# A nanobody against a Legionellales phosphagen kinase domain

The surface this nanobody covers is built from helices lying beside several strands, with loops around the rim, and it mixes aromatic and aliphatic side chains with polar and charged ones. It belongs to a phosphagen kinase C-terminal domain-containing protein from Legionellales.

Target sequence: MESVVNQIIHYEKQLLAKKDSVAVLINLIDDEFIEYGSNGKIHDKNEAARWLSLEDYSEATGTEFEAKLLVEDVVLLTYLSEMKQNHFSESKFARRISIWRRKNNIWRMVFHQGISLEK

Starting nanobody: EVQLVESGGGLVKPGGSLRLSCAASGFTFPIDDMAWFRQAPGKEREFVSAIDWDGDARYADSVKGRFTISRDNAKNSLYLQMNSLRAEDTAVYYCAAEVEPFMSQRVEYWGQGTLVTVSS

Modelled complex:
Amino acid sequence: MESVVNQIIHYEKQLLAKKDSVAVLINLIDDEFIEYGSNGKIHDKNEAARWLSLEDYSEATGTEFEAKLLVEDVVLLTYLSEMKQNHFSESKFARRISIWRRKNNIWRMVFHQGISLEK
Amino acid sequence: EVQLVESGGGLVKPGGSLRLSCAASGFTFPIDDMAWFRQAPGKEREFVSAIDWDGDARYADSVKGRFTISRDNAKNSLYLQMNSLRAEDTAVYYCAAEVEPFMSQRVEYWGQGTLVTVSS
Repeated sequence: MESVVNQIIHYEKQLLAKKDSVAVLINLIDDEFIEYGSNGKIHDKNEAARWLSLEDYSEATGTEFEAKLLVEDVVLLTYLSEMKQNHFSESKFARRISIWRRKNNIWRMVFHQGISLEK
Repeated sequence: EVQLVESGGGLVKPGGSLRLSCAASGFTFPIDDMAWFRQAPGKEREFVSAIDWDGDARYADSVKGRFTISRDNAKNSLYLQMNSLRAEDTAVYYCAAEVEPFMSQRVEYWGQGTLVTVSS
């Protein structure tokens, strides 16, 4: 259990930092992936792939990770993210939720959402 | 580099029409929402109209029925057709674009503005 949780937290951090190759990062995304944007729009794996192929000026880190094994092949992950556009920007914080699913013995993210804590 | 460049402003008589354009360049990703704002001299910038990727449009009450917003997603262009112009429509009109990167924060981009003057 702890090794699976630590592995999933590691994968989430890889996606936040975007320092690995696109091929590595895309492999962490489930084919049925969706993300809810702040306006309620739904983003899919193709859009995630598009963003992972681009330069991202945001510095993103995660803390306060909590993981729950909902069933054998599904983990719910929650955490606090801190993001800056650049070194001179004020930090922006969000509460984030991800759902990771194991299929064919591979863990991939199937859902993500951030809720801004600004205000 | 991401840029928004407005055009089509100018001098027009009351009751006249103008069509504003905004060209978005350097966006290699979908733009969620695009919008027009305006700022008259000595006043705060105010919302005029917005349109999402799917073409769903919203308007400020002061411009409903006179202004029509549209976008061309293939060209990354935004338009504002302004009819039945009034003196109170005189302002600098700004194009804005909003994106939300994967697992990141929402980011707003703004153009430099184009002046619309409605005067006899």

Numbering is sequential along each chain, with no antibody scheme. All structures and binding outcomes here are computational predictions, and none has been measured.

At the start, the binder's CDR3 makes most of the contacts. Its F102 lies among target I29, F33, A48, W51 and L52, and its M103 against target E12, L15, L16, M109 and H112. CDR1 reaches target R50, W51 and L54. Each round makes substitutions in the running best, and only improvements carry forward.

## CDR3 and the CDR1 edge

In round 1, a binder given E100R and F102D is predicted to bind worse. Binder E100 hydrogen-bonds to target S38 and F102 occupies a hydrophobic pocket, but the variant cannot be placed reliably. Either the charge reversal or the buried carboxylate could be responsible.

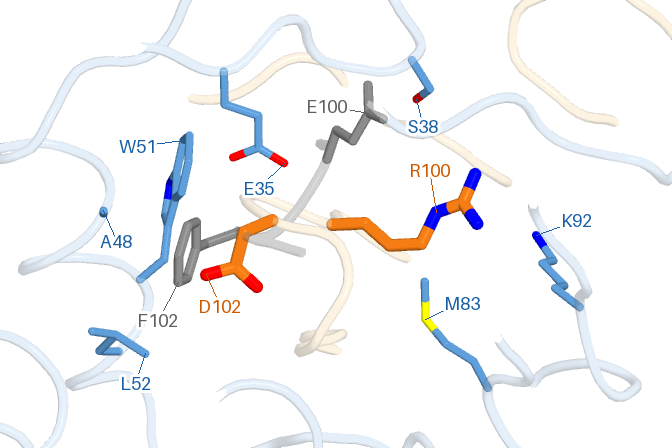
E100R and F102D near target S38, W51 and L52, with old side chains gray, new ones orange and target residues blue. Throughout, dashed lines are the polar contacts of just the one model drawn; the text follows the consensus of the predictions, so the two can differ.

In round 2, the predicted affinity with Q105S and R106E exceeds that of the running best. Binder S105 keeps the glutamine's contact with target K92 and adds M83. Where R106 only grazes target K92, E106 bonds to it through its backbone and hydrogen-bonds to target S38, in a shifted pose. Removing a positive charge near a lysine may help, though neither substitution is tested alone. Both carry forward.

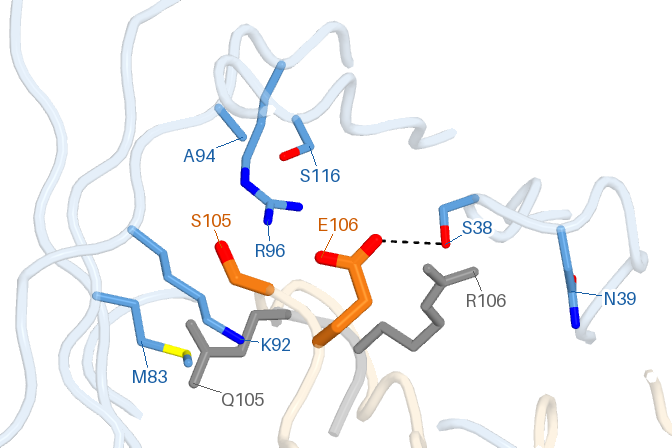
Q105S and R106E with target S38, M83 and K92.

Round 3, F29L, brings no real change in predicted binding. Leucine keeps the phenylalanine's contacts with target W51 and L54 and adds R50, so the ring seems dispensable in this pose. The binder retains F29.

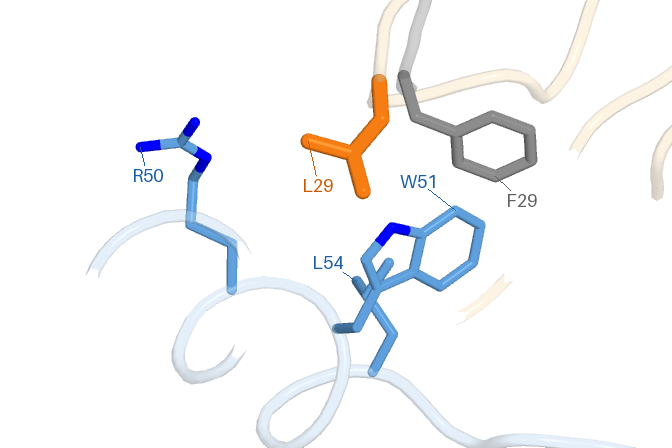
F29L beside target R50, W51 and L54.

## The CDR3 tip

With S104D in round 4, the binder is expected to bind far worse. The backbone of S104 hydrogen-bonds to target R96, and the variant has no dependable pose to compare. A larger, charged side chain may be hard to accommodate where the loop runs so close to the target.

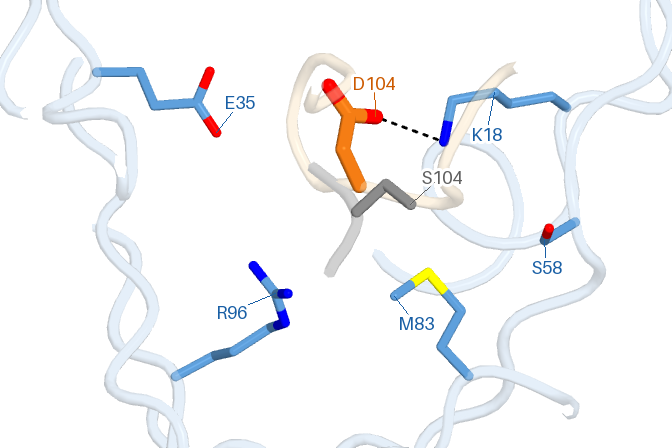
S104D among target K18, E35, S58 and R96.

In round 5, the affinity expected from P101N and F102R falls far below that of the running best. Binder P101 and F102 both lie against target W51, whereas their replacements cannot be located with confidence. Arginine is a plausible misfit in the hydrophobic pocket, but the asparagine may contribute.

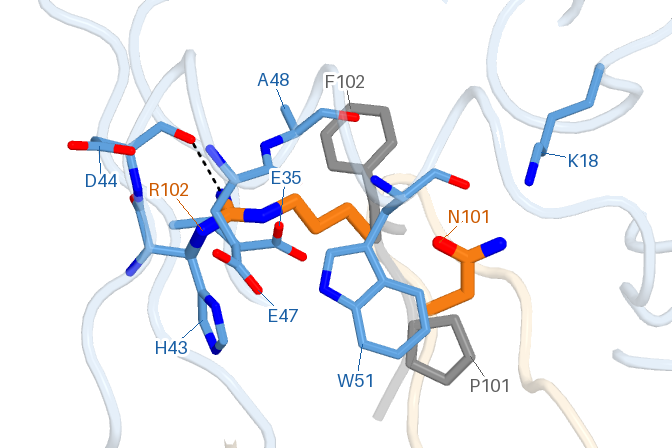
P101N and F102R near target H43, A48 and W51.

Round 6, M103I, is a large predicted step back. The methionine reaches among target L15, L16, M109 and H112 while its backbone bonds to target E35; with isoleucine, no convincing pose emerges. Both are hydrophobic, so shape is the likely problem: isoleucine is shorter and branches right beside the backbone.

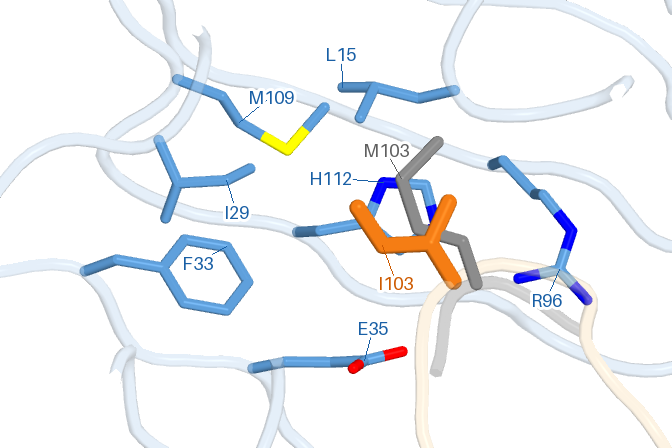
M103I with target L15, E35, M109 and H112.

Given P101Y in round 7, the binder is predicted to bind about as well as before. Tyrosine keeps the proline's contact with target W51 and adds L54. The pose shifts, gaining a salt bridge from binder D32 to target K41 but losing CDR3 backbone bonds to target K18 and R96. The changes may cancel, and the tyrosine is not kept.

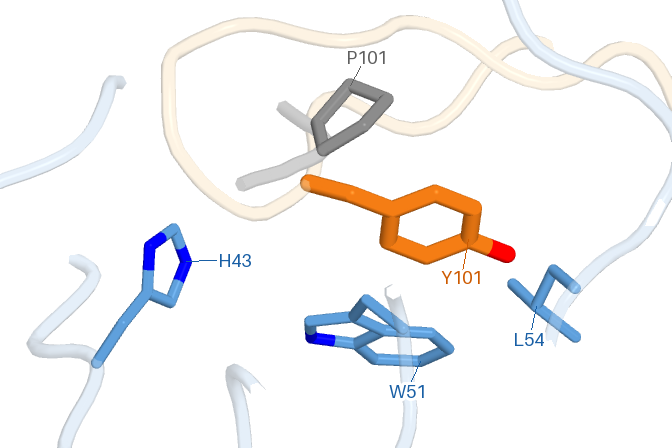
P101Y beside target H43, W51 and L54.

In round 8, the computed affinity with P101G surpasses that of the running best. Proline rests on target W51, while glycine only brushes it, E35 and H43. The binder resettles, however: its P30 packs against target K41 and bonds to it through the backbone, and its D32 hydrogen-bonds to target S38. Glycine's small size or flexibility may permit this seating, despite lost packing at binder F29 and E100. G101 carries forward.

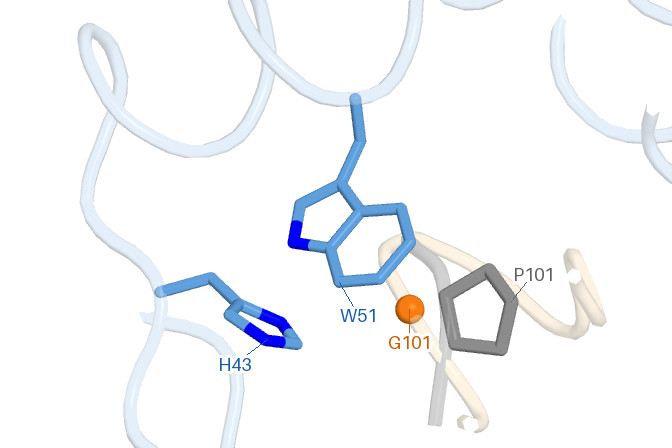
P101G with target H43 and W51.

Round 9, G101L with S105R, is a predicted regression. Binder L101 regains packing against target W51. At position 105, serine's contact with target K18 gives way to arginine's packing against W51 and A60 and bonds to the L16 and S58 backbones. Yet binder P30 leaves target K41 and binder F29 leaves W51, suggesting that local gains come at CDR1's expense.

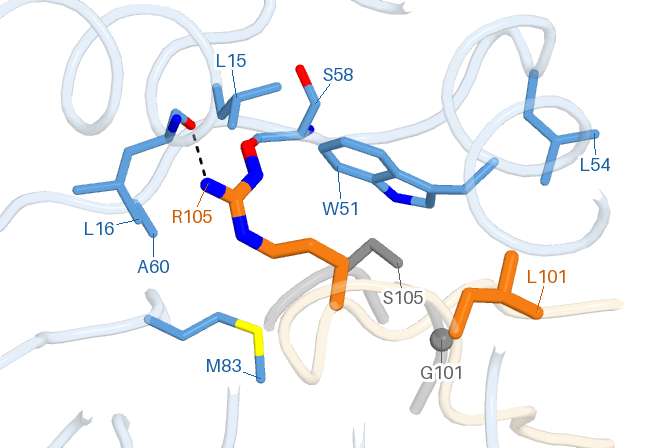
G101L and S105R near target L16, W51, S58 and A60.

## CDR1, CDR3 and the stretch around target K41

If the binder takes D32S in round 10, it is expected to bind worse. D32 hydrogen-bonds to target S38 and N39 and forms a salt bridge with K41; serine, shorter and neutral, holds no lasting contact. Binder I31 picks up target N39 and K41, apparently without making up for the carboxylate.

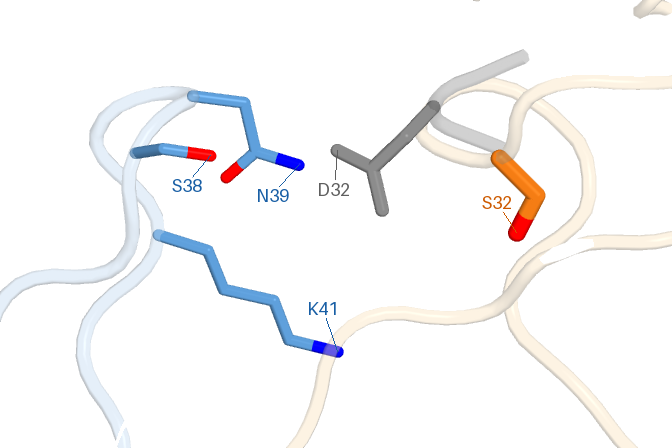
D32S facing target S38, N39 and K41.

In round 11, modelled affinity with D33I and S104V trails that of the running best. Binder I33 loses the aspartate's contact with target F88, and V104 trades a hydrogen bond to target R96 for packing against W51 and M83. The pose moves, and CDR1 loses bonds to target S38 and K41. Either substitution could account for the decline.

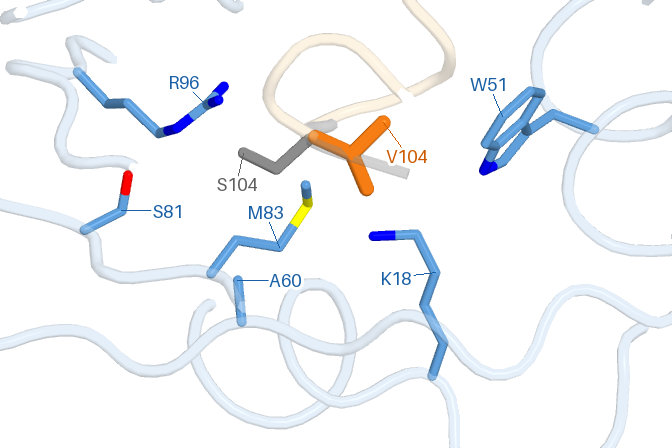
S104V among target W51, M83 and R96.

Round 12, A97L with M103F, is another predicted setback. Binder position 97 only skims target F88 with either side chain. F103 keeps the methionine's packing partners and adds target E12, but loses a backbone bond to target K18. The ring appears to fit, and these modest changes do not clearly explain the result.

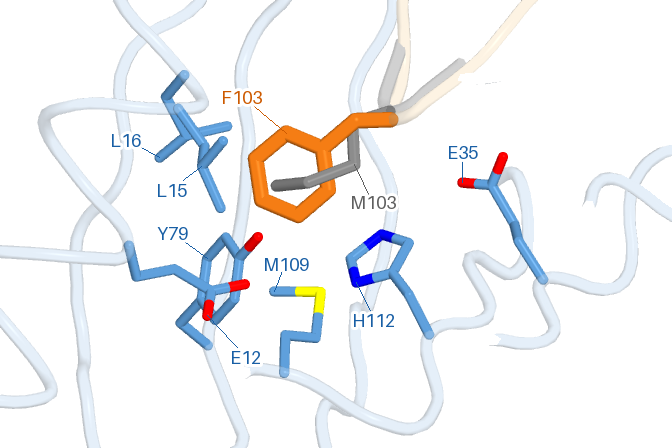
M103F with target E12, L15, L16, M109 and H112.

With A35N and F102V in round 13, the binder is predicted to bind far worse. Binder N35 loses the alanine's contact with target F88. V102 still touches target F33, A48 and W51 and adds H43, but no longer reaches L52. An underfilled pocket is a reasonable inference, though the two effects cannot be separated.

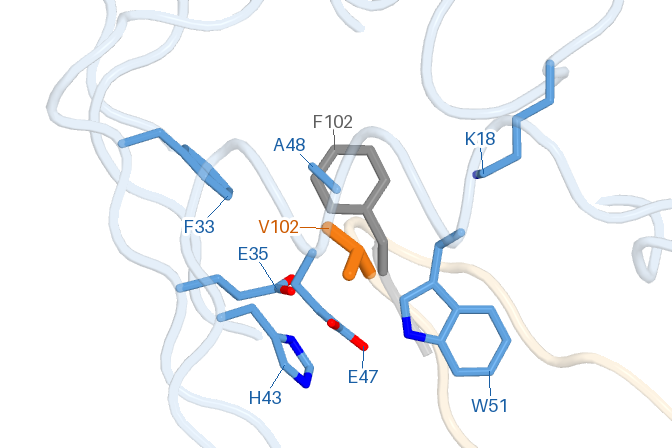
F102V among target F33, H43, A48 and W51.

In round 14, predicted affinity with G101Q lags far behind the running best. Glutamine packs against target W51, which glycine hardly touches, but binder P30 loses its bond to target K41, binder W53 leaves target N39, and binder V107 leaves W51. As with leucine, a side chain here seems to disturb the seating that glycine allows.

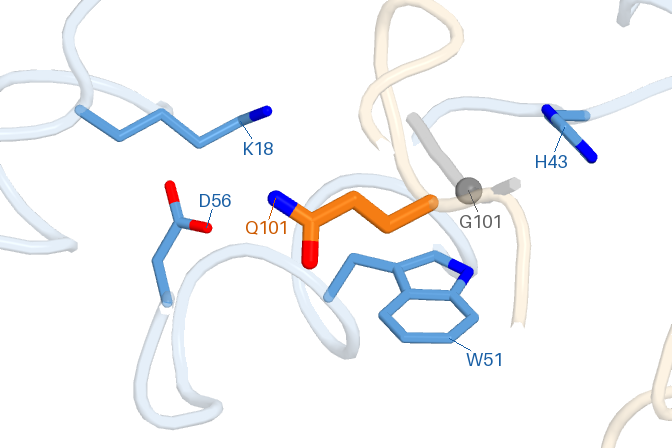
G101Q near target K18, H43, W51 and D56.

## Around target W51

Round 15, V107K, is a predicted improvement. Lysine preserves the valine's packing against target W51 and Y57 and adds a hydrogen bond to the backbone of target E55. Its hydrocarbon stem probably serves the aromatic rings while its amine reaches a carbonyl. Binder F29 meanwhile moves from target W51 to K41, H43 and E47. K107 carries forward.

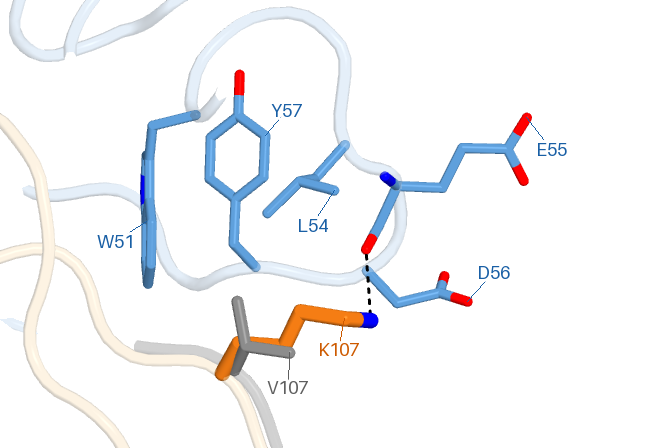
V107K with target W51, E55 and Y57.

Given F102D alone in round 16, the binder is expected to bind far worse. Aspartate hydrogen-bonds to target H43 and the A48 backbone, but gives up the ring's contacts with L15, I29, F33, W51 and L52, and sits near the like charge of target E35. This isolates one substitution from round 1 and suggests that polar bonds cannot replace the hydrophobic filling.

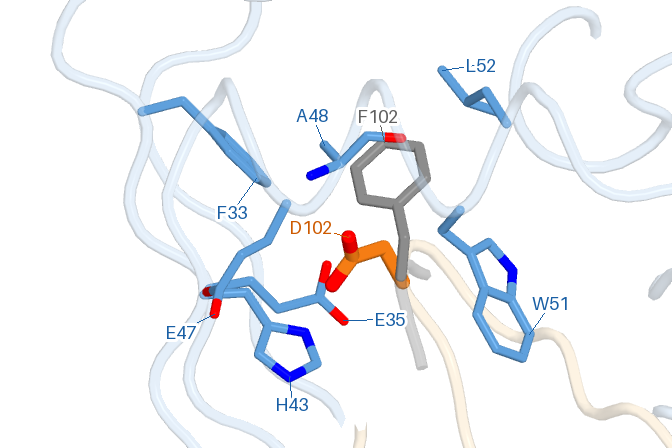
F102D among target F33, E35, H43, A48 and W51.

## The rim, from target K41 to F88

In round 17, expected affinity with F29I and E98H falls short of the running best. Binder I29 keeps target K41 but exchanges H43 and E47 for W51. Binder H98 stays against target F88, without the glutamate's hydrogen bond to N86 or salt bridge to K92. That loss may matter even though binder E100 takes up the salt bridge, but neither substitution is isolated.

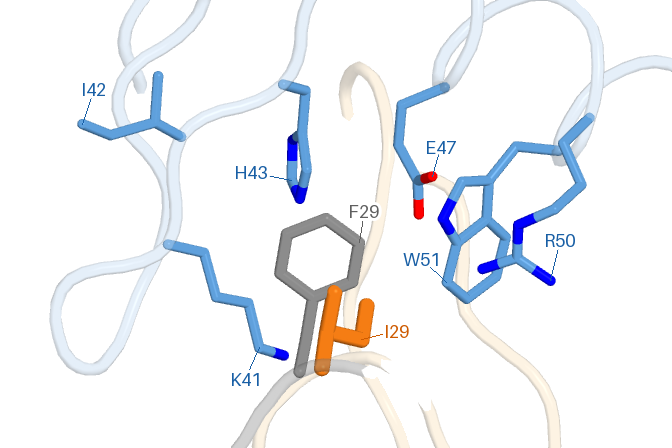
F29I near target K41, H43, E47 and W51.

Round 18, D33E with D52S, improves predicted binding. Binder E33 lies against target F88 just as the aspartate does, and binder position 52 has no persistent target contact before or after. Elsewhere, binder P30 gains target N39 and binder K107 gains target L54. The contacts at the substituted positions do not explain the gain. Both substitutions are kept.

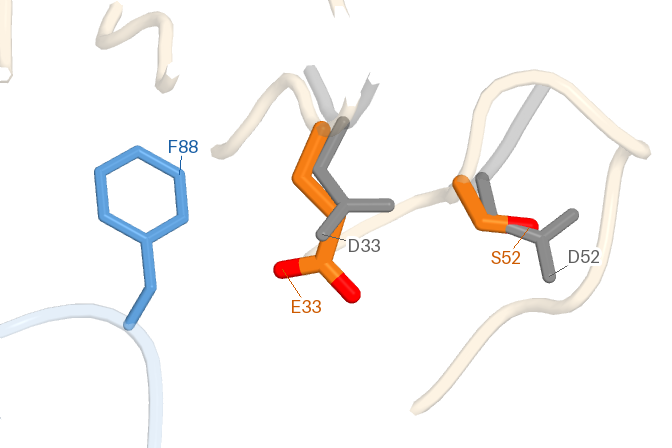
D33E and D52S with target F88.

## The whole interface

The best design overall comes from round 18 and carries D33E, D52S, P101G, Q105S, R106E and V107K. It is predicted to bind far better than the starting nanobody, and its interface is modelled with confidence.

Final sequence: EVQLVESGGGLVKPGGSLRLSCAASGFTFPIDEMAWFRQAPGKEREFVSAISWDGDARYADSVKGRFTISRDNAKNSLYLQMNSLRAEDTAVYYCAAEVEGFMSSEKEYWGQGTLVTVSS

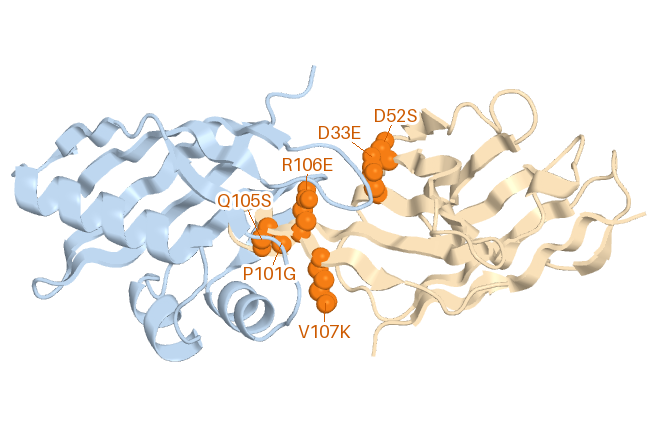
The final complex, with the target pale blue, the binder pale orange and side chains that differ from the start as orange spheres.

The predictions favor a hydrophobic CDR3 tip with polar contacts around it. At binder position 102 they favor phenylalanine, filling the pocket lined by target F33, A48, W51 and L52, and at 103 a long, flexible methionine reaching toward target L15, M109 and H112. The flanking binder residues do best small, with glycine at 101 and serine at 104.

Farther out, the favored binder has aspartate at 32 for target S38, N39 and K41, glutamates at 98 and 106 for target N86 and K92, and lysine at 107 lying along target W51 and Y57. The evidence for E98 and E106, as for binder E33, S52 and S105, comes only from paired substitutions.

The predictions argue against a charged or small residue at binder position 102, isoleucine at 103, aspartate at 104, restoring a side chain at 101, and removing the carboxylate at 32. Extra local packing appears to be a poor trade when it pulls CDR1 away from target S38 and K41.